Shaping a minibinder against BcsD

An arginine stands out from a helix of our target, holding its positive charge beside a hydrophobic patch of phenylalanine, leucine, isoleucine and valine. A second arginine follows one turn later. This is our site on the cellulose biosynthesis protein BcsD from Asaia.

The target sequence is: MISPDFSLFIHSLATELELQAGAEESDALLFSIGKRVAARLPLPHCHTTASFELECNAILALIGWGRIALEYDPQKNILHLYINDHPQVGALGKPVGTWFASFYAGALTAWFAQTGETVTLRHVTAASGNGLAFAVDARD

We start from this 68-residue minibinder: NNDEEIEEEFEKLMSKMIELFKNGGTADEMEELLKEMEKLVEKSGSSFFVVMLAILEELVEFLKKKNQ

The predicted pose of the binder on its target:
């Protein structure tokens, strides 16, 4: 199986979109792309947080786009979602900007919806590591 | 070999898409890229190219709406 490095292409494309349409519209486009990818690569049936994490990671591994980890904080009743090893292109391997976060937010929101959960992924600052972090806000 | 041909075709399609974004492309040119990408998906049978097709489909829809 061939798995070309897509990161350079998507970052180049996102850069052109920001120049031509601005950051807000580029974020919206990336969110929509994430939803479409999730629709084309749907999850199998998932009953638990652990199975959701496993199946999302199986799909992400097929395209080489990192991995997720879900961590529940019982003190604050907050479910956190961390993304590590996401594609890195540009500035000497440090290209992680908020624009790429919107793709993950779109895909994961749609994958959660496939399990019957309507969520909002609120971008938060990762305390450590080189990844992205979200708080998972359930609606209803 | 077949894998190398598929990779070369993919890189050419991606270069064409970036060029159309930079220089301005028509809806017909963008639909032609989608058609070629669909053929590449069929030839490869790869989940990676299914993802690439999904990405290109969304981008084409975006550019078509922008041109209206």
């Amino acid at each position: 199986m061939i798995s070309p490095d897509f990161s350079l292409f998507i970052h180049s494309l996102a850069t052109e979109l920001e120049l031509q349409a601005g950051a807000e519209e580029s974020d919206a486009l990336l969110f929509s792309i994430g939803k479409r990818v999730a629709a084309r690569l749907p999850l199998p049936h998932c009953h638990t947080t652990a199975s959701f994490e496993l199946e999302c990671n199986a799909i992400l591994a097929l395209i080489g786009w990192g991995r997720i980890a879900l961590e529940y904080d019982p003190q604050k009743n907050i479910l956190h979602l961390y993304i590590n090893d996401h594609p890195q292109v540009g500035a000497l391997g440090k290209p992680v900007g908020t624009w790429f976060a919107s793709f993950y937010a779109g895909a994961l929101t749609a994958w959660f919806a496939q399990t019957g959960e309507t969520v909002t992924l609120r971008h938060v600052t990762a305390a450590s590591g080189n990844g992205l972090a979200f708080a998972v806000d359930a609606r209803d | 070999n077949n894998d190398e041909e598929i990779e070369e075709e993919f890189e050419k399609l991606m270069s064409k898409m970036i060029e159309l974004f930079k220089n301005g492309g028509t809806a017909d040119e963008m639909e032609e890229l989608l058609k070629e990408m669909e053929k590449l998906v069929e030839k490869s049978g790869s989940s990676f190219f299914v993802v690439m097709l999904a990405i290109l489909e969304e981008l084409v829809e975006f550019l078509k709406k922008k041109n209206q």

Every structure and binding outcome here is predicted from a computer model of the interface, and none is measured.

The binder has three helices. Helix 3 runs along the target's Ile33, Arg36, Val37 and Arg40, while helix 1 meets the target's Pro4, Phe9 and Leu13. Each variant is made from the current lead and compared with it.

We begin with p.Asp3Gln/p.Val51Ile/p.Ile55Phe/p.Glu57Gln. The binder's Asp3, in a loop, touches target Ile2. On helix 3, Val51 meets target Val37 and Ile63, Ile55 meets target Phe6 and Ile33, and Glu57 forms salt bridges with both arginines. What these replacements produce is weaker predicted binding, and we keep the starting design. The variant cannot be placed reliably. Crowding or the lost charge could be responsible, but we cannot separate them.

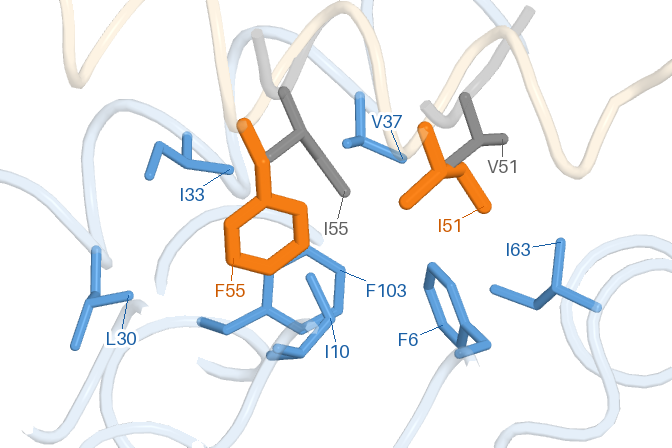
Here are p.Ile55Phe/p.Val51Ile near target Phe6, Ile33, Val37 and Ile63, with old side chains gray, new ones orange and target residues blue. Here and below, any dashes link polar atoms that lie close in one sampled model; a bond that most other predictions lack is treated as absent in the text.

Next is p.Ile18Trp/p.Ser47Met. The binder's Ile18, on helix 1, rests against target Phe9, and Ser47, on helix 3, grazes target Leu41 and Leu62. If the binder takes on this pair, its predicted engagement is impaired, so the lead stands. No dependable arrangement emerges. Both side chains grow, and perhaps at least one lacks room.

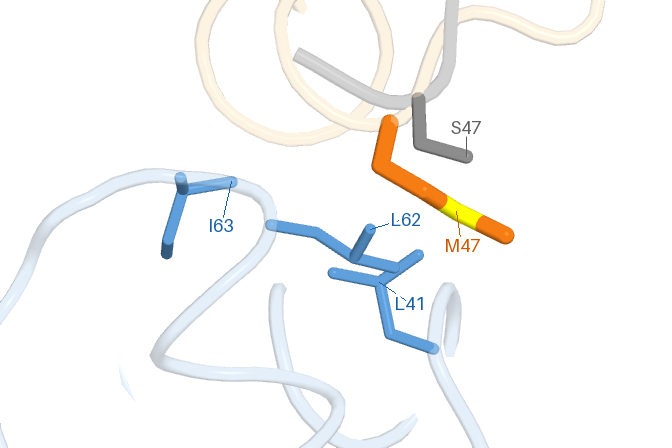
The replacement p.Ser47Met sits beside target Leu41, Leu62 and Ile63.

Now consider p.Phe48Thr/p.Val51Ala, both on helix 3. The binder's Phe48 lies against target Pro4 and Phe6, and Val51 against target Val37 and Ile63. With this pair, the binder is predicted to grip better, and it becomes the current lead. Thr48 gives up the ring's contacts for a hydrogen bond to the backbone of target Leu62, while Ala51 keeps target Ile63. Smaller side chains may let the helix seat more comfortably, though neither replacement can take the credit alone.

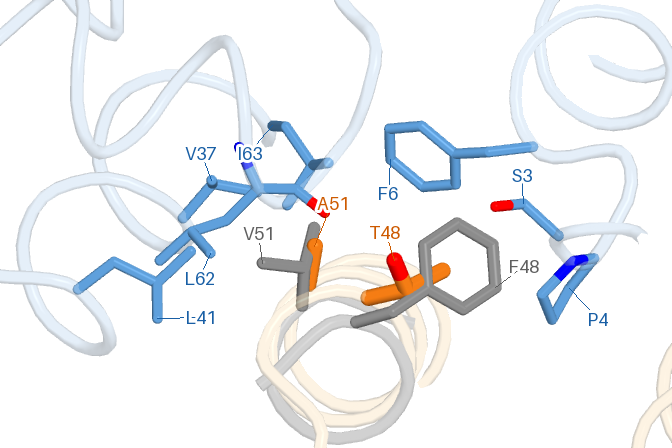
We see p.Phe48Thr/p.Val51Ala among target Pro4, Phe6, Val37, Leu62 and Ile63.

In p.Ala51Arg, the binder's methyl group against target Ile63 becomes a long, charged side chain. We note the predicted affinity: greatly worsened. Alanine stays. The model finds no convincing fit, plausibly because this hydrophobic spot offers arginine neither space nor a compensating charge.

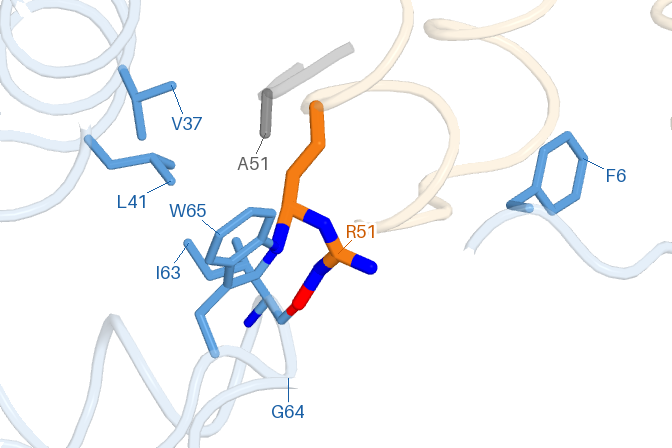
This is p.Ala51Arg with target Val37, Leu41, Ile63 and Trp65.

Further along helix 3 comes p.Ala54Asn/p.Glu58Asp. The binder's Ala54 touches target Arg36 and Val37, while Glu58 lies along target Ser32 and Ile33 and forms a salt bridge with target Arg36. This variant shows far poorer computed binding and is dropped. Its placement is uncertain. A larger polar group at 54 and a shorter acid at 58 are both possible causes.

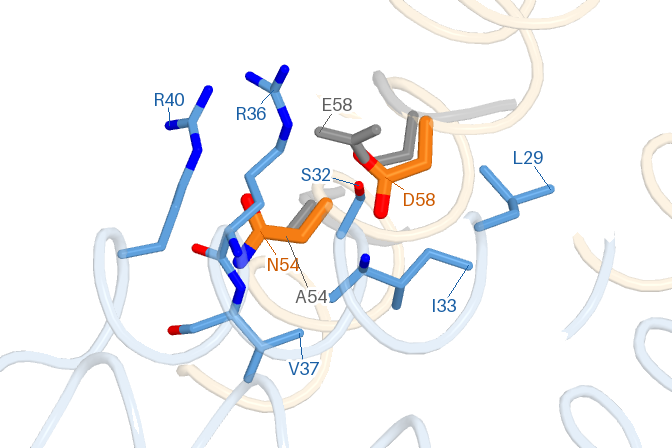
The p.Ala54Asn/p.Glu58Asp variant is overlaid on the earlier design's pose, near target Ser32, Ile33, Arg36 and Val37.

The replacement p.Glu58Ala trims that same glutamate, with its reach to target Ser32, Ile33 and Arg36, to a methyl group. The predicted binding outlook is negative, and glutamate stays. We have no trustworthy structure, but alanine cannot form a salt bridge and probably sacrifices packing too.

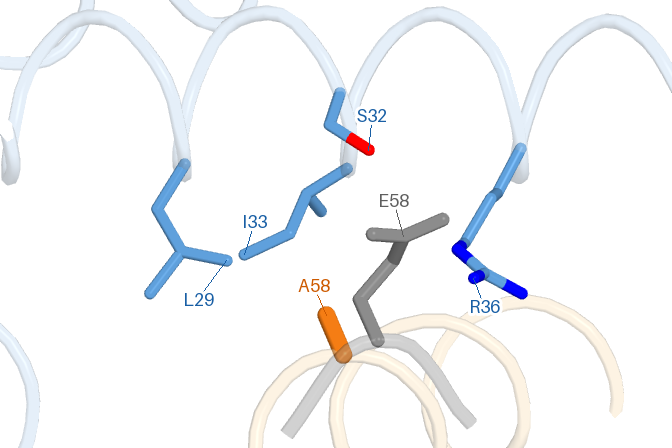
Target Leu29, Ser32, Ile33 and Arg36 appear around p.Glu58Ala.

Take p.Phe49His/p.Ala54Val, also on helix 3. The binder's Phe49 has no consistent target contact, and Ala54 sits against target Arg36 and Val37. What the pair produces in the model is weaker binding, so we leave it behind. His49 likewise finds no steady partner. Val54 adds target Arg40, but binder Glu57 loses its packing against target Arg36, and binder Glu58 loses target Ser32. The branched valine may disturb its neighbours, although histidine could also contribute.

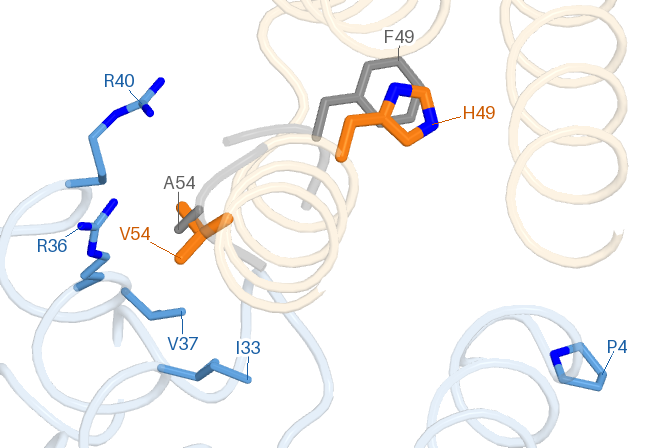
Here p.Phe49His/p.Ala54Val is drawn with target Pro4, Arg36, Val37 and Arg40.

Next, p.Met52Pro puts proline into helix 3, where methionine touches target Phe6 and Phe9. If the binder takes this on, its engagement is expected to be roughly preserved, and the lead keeps methionine. Pro52 retains target Phe6. Binder Thr48 loses its hydrogen bond, while binder Ile18 and Ile55 gain target Leu13. Proline usually strains a helix, but here the gains and losses may balance.

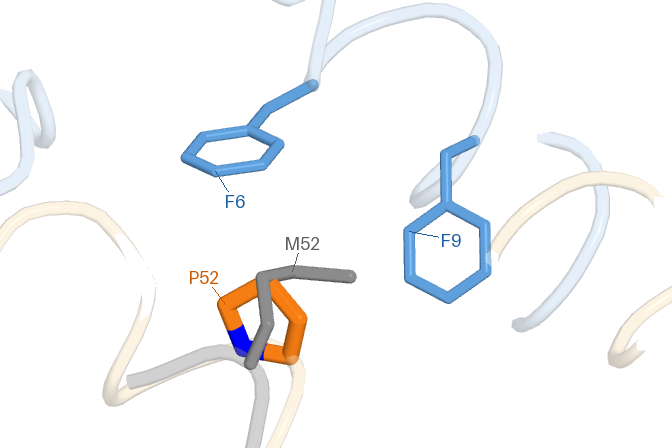
The replacement p.Met52Pro appears with target Phe6 and Phe9.

With p.Glu57Arg we reverse the charge of the binder residue that pairs with target Arg36 and Arg40. This binder is predicted to grip far worse, and the lead is unchanged. No reliable complex emerges. Repulsion between the new arginine and the target's pair is the natural inference.

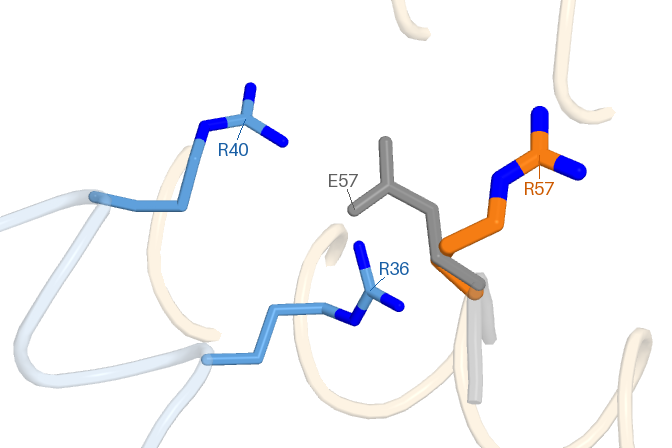
Target Arg36 and Arg40 are shown beside p.Glu57Arg.

At the same position, p.Glu57Leu offers those arginines a neutral, hydrophobic neighbour in place of the acid. We note the predicted affinity: worsened. Glutamate stays. The placement is again unresolved, but a smaller penalty than arginine's fits the loss of attraction without added repulsion.

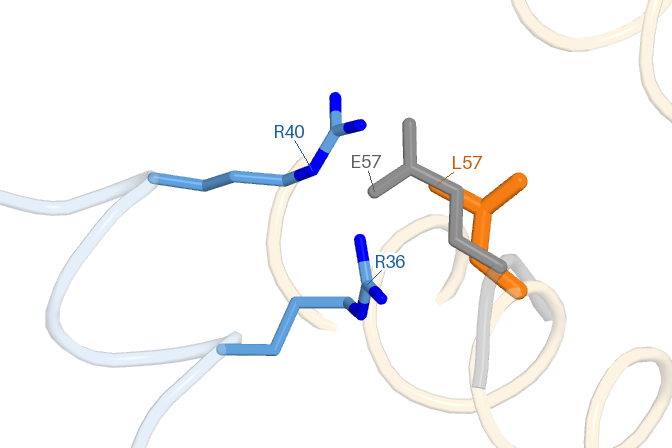
This view shows p.Glu57Leu with target Arg36 and Arg40.

We turn to p.Phe10Gln/p.Ser47Ala. In the current lead, Phe10 on helix 1 has no persistent target contact, and Ser47 touches target Leu62. The variant shows better predicted binding, and both replacements carry forward. Gln10 brushes target Pro4, which binder Glu11 and Met14 now also reach. Ala47 keeps target Leu62, although binder Thr48 loses its hydrogen bond there. Alanine may suit a helix beside leucine, and glutamine an exposed position, but their contributions are not separated.

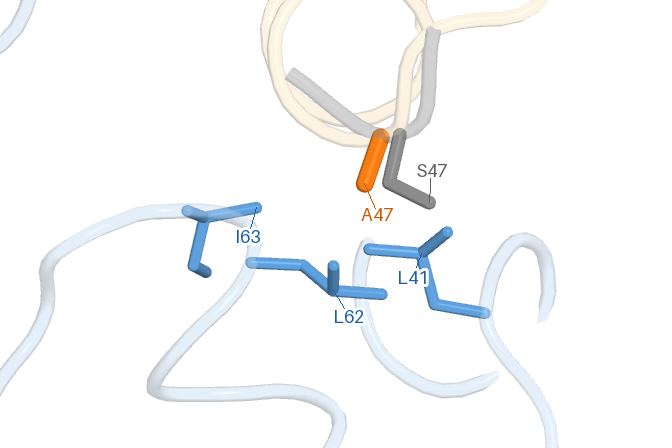
Here is p.Ser47Ala near target Leu41, Leu62 and Ile63.

Now p.Leu53Ala shortens a helix 3 side chain that leans on target Arg40. The predicted outlook for binding is positive, and this becomes the current lead. Ala53 hardly reaches the arginine, which now forms a salt bridge with Glu38 on binder helix 2 and touches binder Ala54. The recent contacts of binder Glu11 and Met14 with target Pro4 disappear. Removing leucine seems to clear the arginine's way to a charged partner.

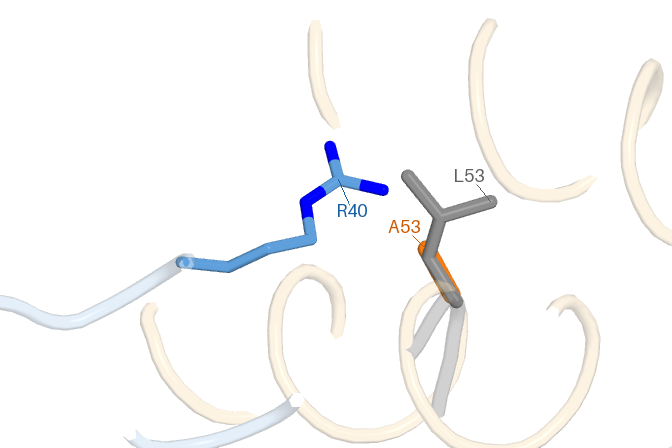
The replacement p.Leu53Ala is shown with target Arg40.

On helix 1 we have p.Met14Leu/p.Lys22Met. The binder's Met14 touches target Asp5 and Phe9, and Lys22 lies against target Glu16. What this produces is weaker modelled binding, and the lead holds. Leu14 meets target Pro4 and Phe9, and Met22 still touches target Glu16, but binder Ile18 loses target Ser12. Altered packing or the missing positive charge might explain it.

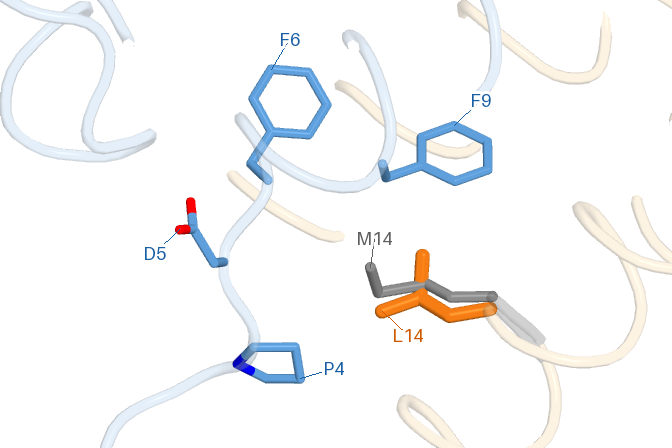
We see p.Met14Leu from this pair with target Pro4, Asp5 and Phe9.

Then comes p.Met14Leu alone, replacing only the methionine against target Asp5 and Phe9. If the binder takes it on, predicted engagement is impaired, so it is set aside. Leu14 touches only target Phe9, and binder Ile18 again loses target Ser12. In this setting, branched leucine appears to fit less well than the longer, flexible methionine.

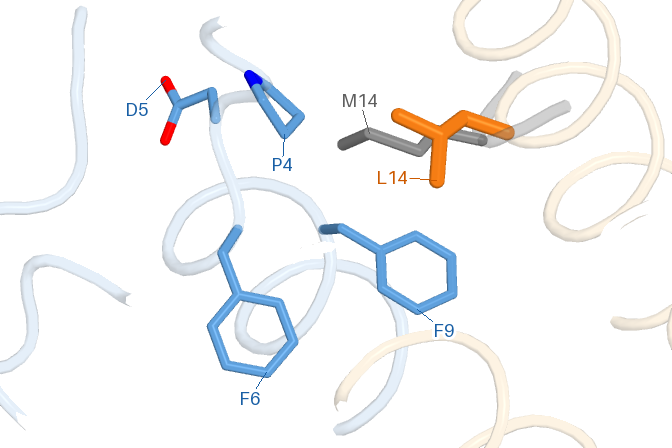
The single replacement p.Met14Leu appears with target Pro4, Asp5, Phe6 and Phe9.

Back on helix 3, p.Glu58Asp keeps the charge but shortens the side chain meeting target Ser32, Ile33 and Arg36. With it, the binder grips far worse in the prediction, and glutamate remains. Asp58 retains those contacts, including the salt bridge, and adds hydrogen bonds to target Ser32 and the backbone of target Ile33. These local contacts do not explain the result. Elsewhere, binder Phe21 trades target Glu16 and Leu17 for Phe9 and Ser12, so the shorter acid may pull the binder out of position.

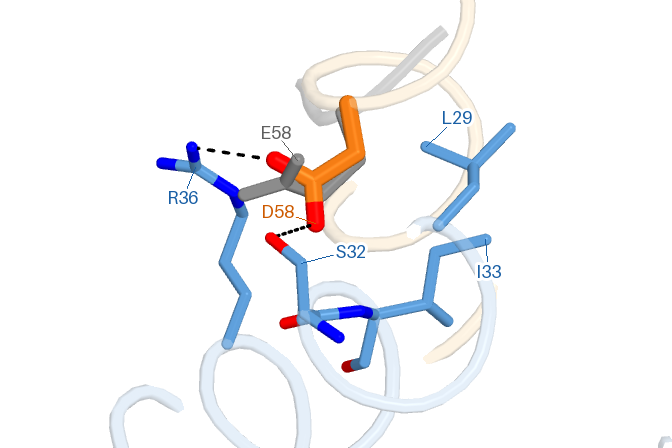
Target Leu29, Ser32, Ile33 and Arg36 accompany p.Glu58Asp.

Consider p.Ile55Lys, where the binder's isoleucine now touches target Phe6, Phe9, Ile10 and Ile33. Predicted affinity is greatly worsened, and we keep isoleucine. The model cannot settle on a bound arrangement, probably because burying a charge among these hydrophobic groups is costly.

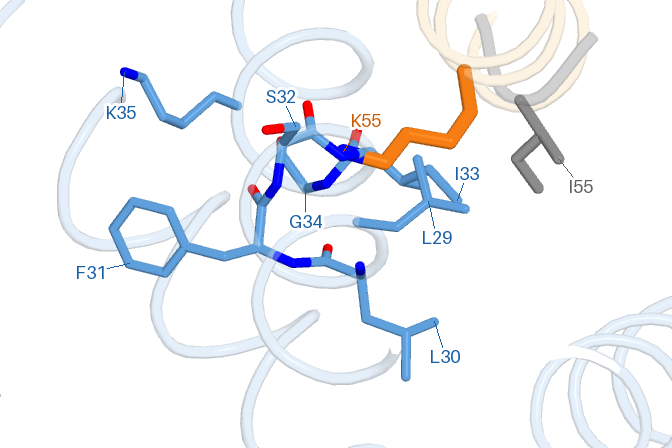
The p.Ile55Lys variant is superimposed on the earlier design's pose, with target Leu29, Ser32 and Ile33.

In p.Ile55Leu/p.Glu57Met, the side chain in that hydrophobic cluster changes shape, and the acid facing target Arg36 and Arg40 turns neutral. This variant shows poorer predicted binding and is not kept. Leu55 touches target Phe9, Leu13 and Ile33. Met57 rests on target Arg36 without the salt bridges, although binder Glu61 now pairs with that arginine. Losing the acid is a likely cause, given the other replacements at 57, but leucine may contribute.

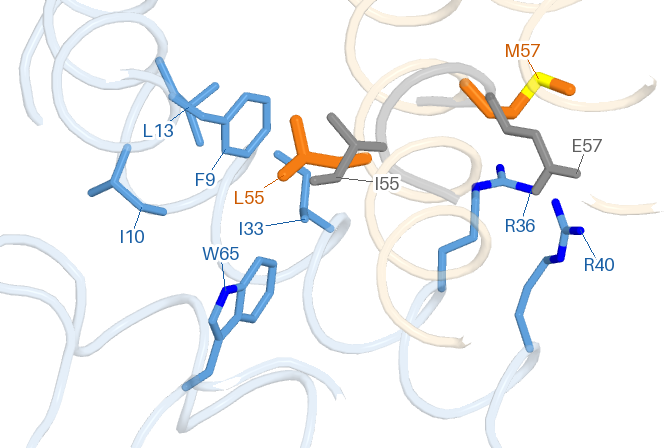
Here are p.Ile55Leu/p.Glu57Met with target Phe9, Leu13, Ile33, Arg36 and Arg40.

Next is p.Glu4Pro/p.Met14Leu/p.Lys22Met/p.Val50Thr. On binder helix 1, Glu4 has no regular target partner, Met14 touches target Asp5 and Phe9, and Lys22 touches target Glu16. On helix 3, Val50 meets target Arg40 and Leu41. The computed binding outlook is positive, and all four enter the current lead.

The binder shifts on the target. Its Met22 now lies against target His11, Ser12 and Thr15, its Ile18 gains target Leu8, and its Phe21 gains target Phe9 and Ser12 while losing Leu17. Leu14 keeps target Phe9, Thr50 keeps valine's partners, and binder Pro4 makes no lasting contact. Since the replacements at 14 and 22 are unfavorable as a pair, proline, threonine or both apparently change the balance, perhaps through this shift.

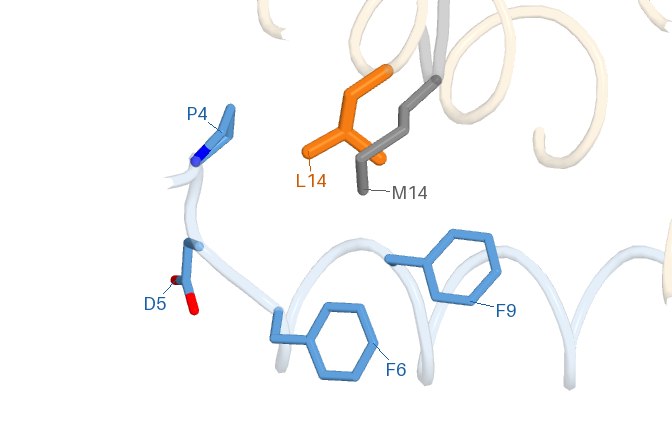
The p.Met14Leu replacement from this set is drawn with target Pro4, Asp5, Phe6 and Phe9.

Now take p.Ile18Leu/p.Ile55Met. The binder's Ile18 touches target Leu8, Phe9 and Ser12, and its Ile55 touches target Phe9, Leu13, Ile33 and Trp65. What the pair produces is weaker predicted binding, so both isoleucines stay. Leu18 retains only target Phe9, Met55 only target Leu13 and Ile33, and binder Leu14 and Met22 lose contacts too. Shape seems to matter beyond hydrophobicity, though we cannot say which position matters more.

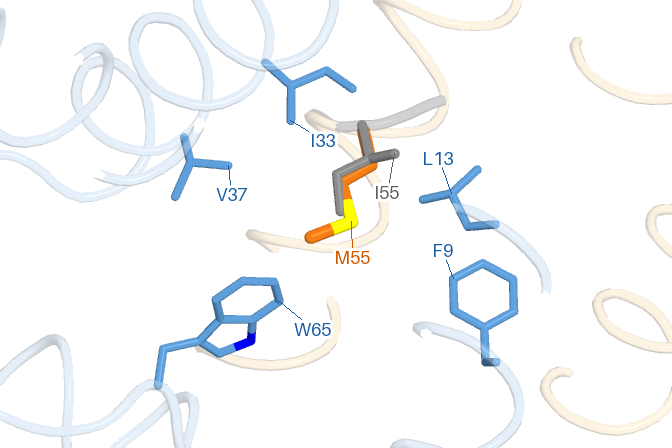
This is p.Ile55Met among target Phe9, Leu13, Ile33 and Trp65.

The best design overall carries p.Glu4Pro/p.Phe10Gln/p.Met14Leu/p.Lys22Met/p.Ser47Ala/p.Phe48Thr/p.Val50Thr/p.Val51Ala/p.Leu53Ala. It is predicted to bind far better than the start, and its interface is modelled with confidence.

Its sequence is: NNDPEIEEEQEKLLSKMIELFMNGGTADEMEELLKEMEKLVEKSGSATFTAMAAILEELVEFLKKKNQ

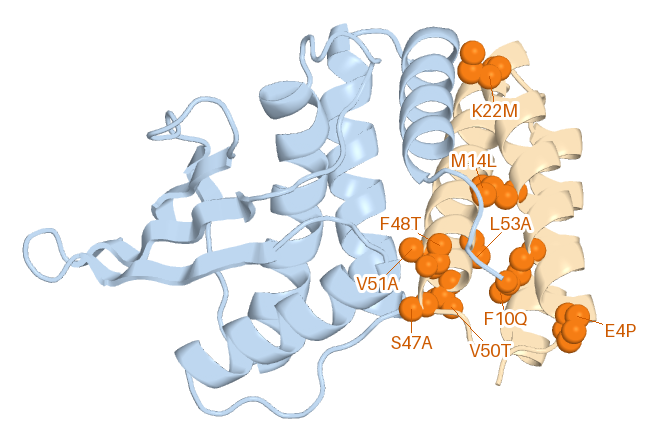
The whole final complex shows the target in pale blue and the binder in pale orange, with side chains that differ from the start as orange spheres.

So what does BcsD want from a binder? The predictions favor glutamates at binder positions 57 and 58, the first pairing with target Arg36 and Arg40 and the second with Arg36. They favor alanine at 53, which appears to let binder Glu38 reach target Arg40, and isoleucine at 55 against the hydrophobic patch. On evidence mostly from combined replacements, they also favor small side chains along helix 3: alanine at 47, 51 and 54, and threonine at 48, which in the final model again hydrogen bonds to the backbone of target Leu62.

On binder helix 1, the favored design covers the target helix around Phe9 and Ser12 with hydrophobic residues at 14, 18, 21 and 22, though Leu14 and Met22 are favored only in company with other replacements. The predictions argue against neutralizing Glu57 or shortening Glu58, even to aspartate, and strongly against a long, positive side chain at binder position 51, 55 or 57.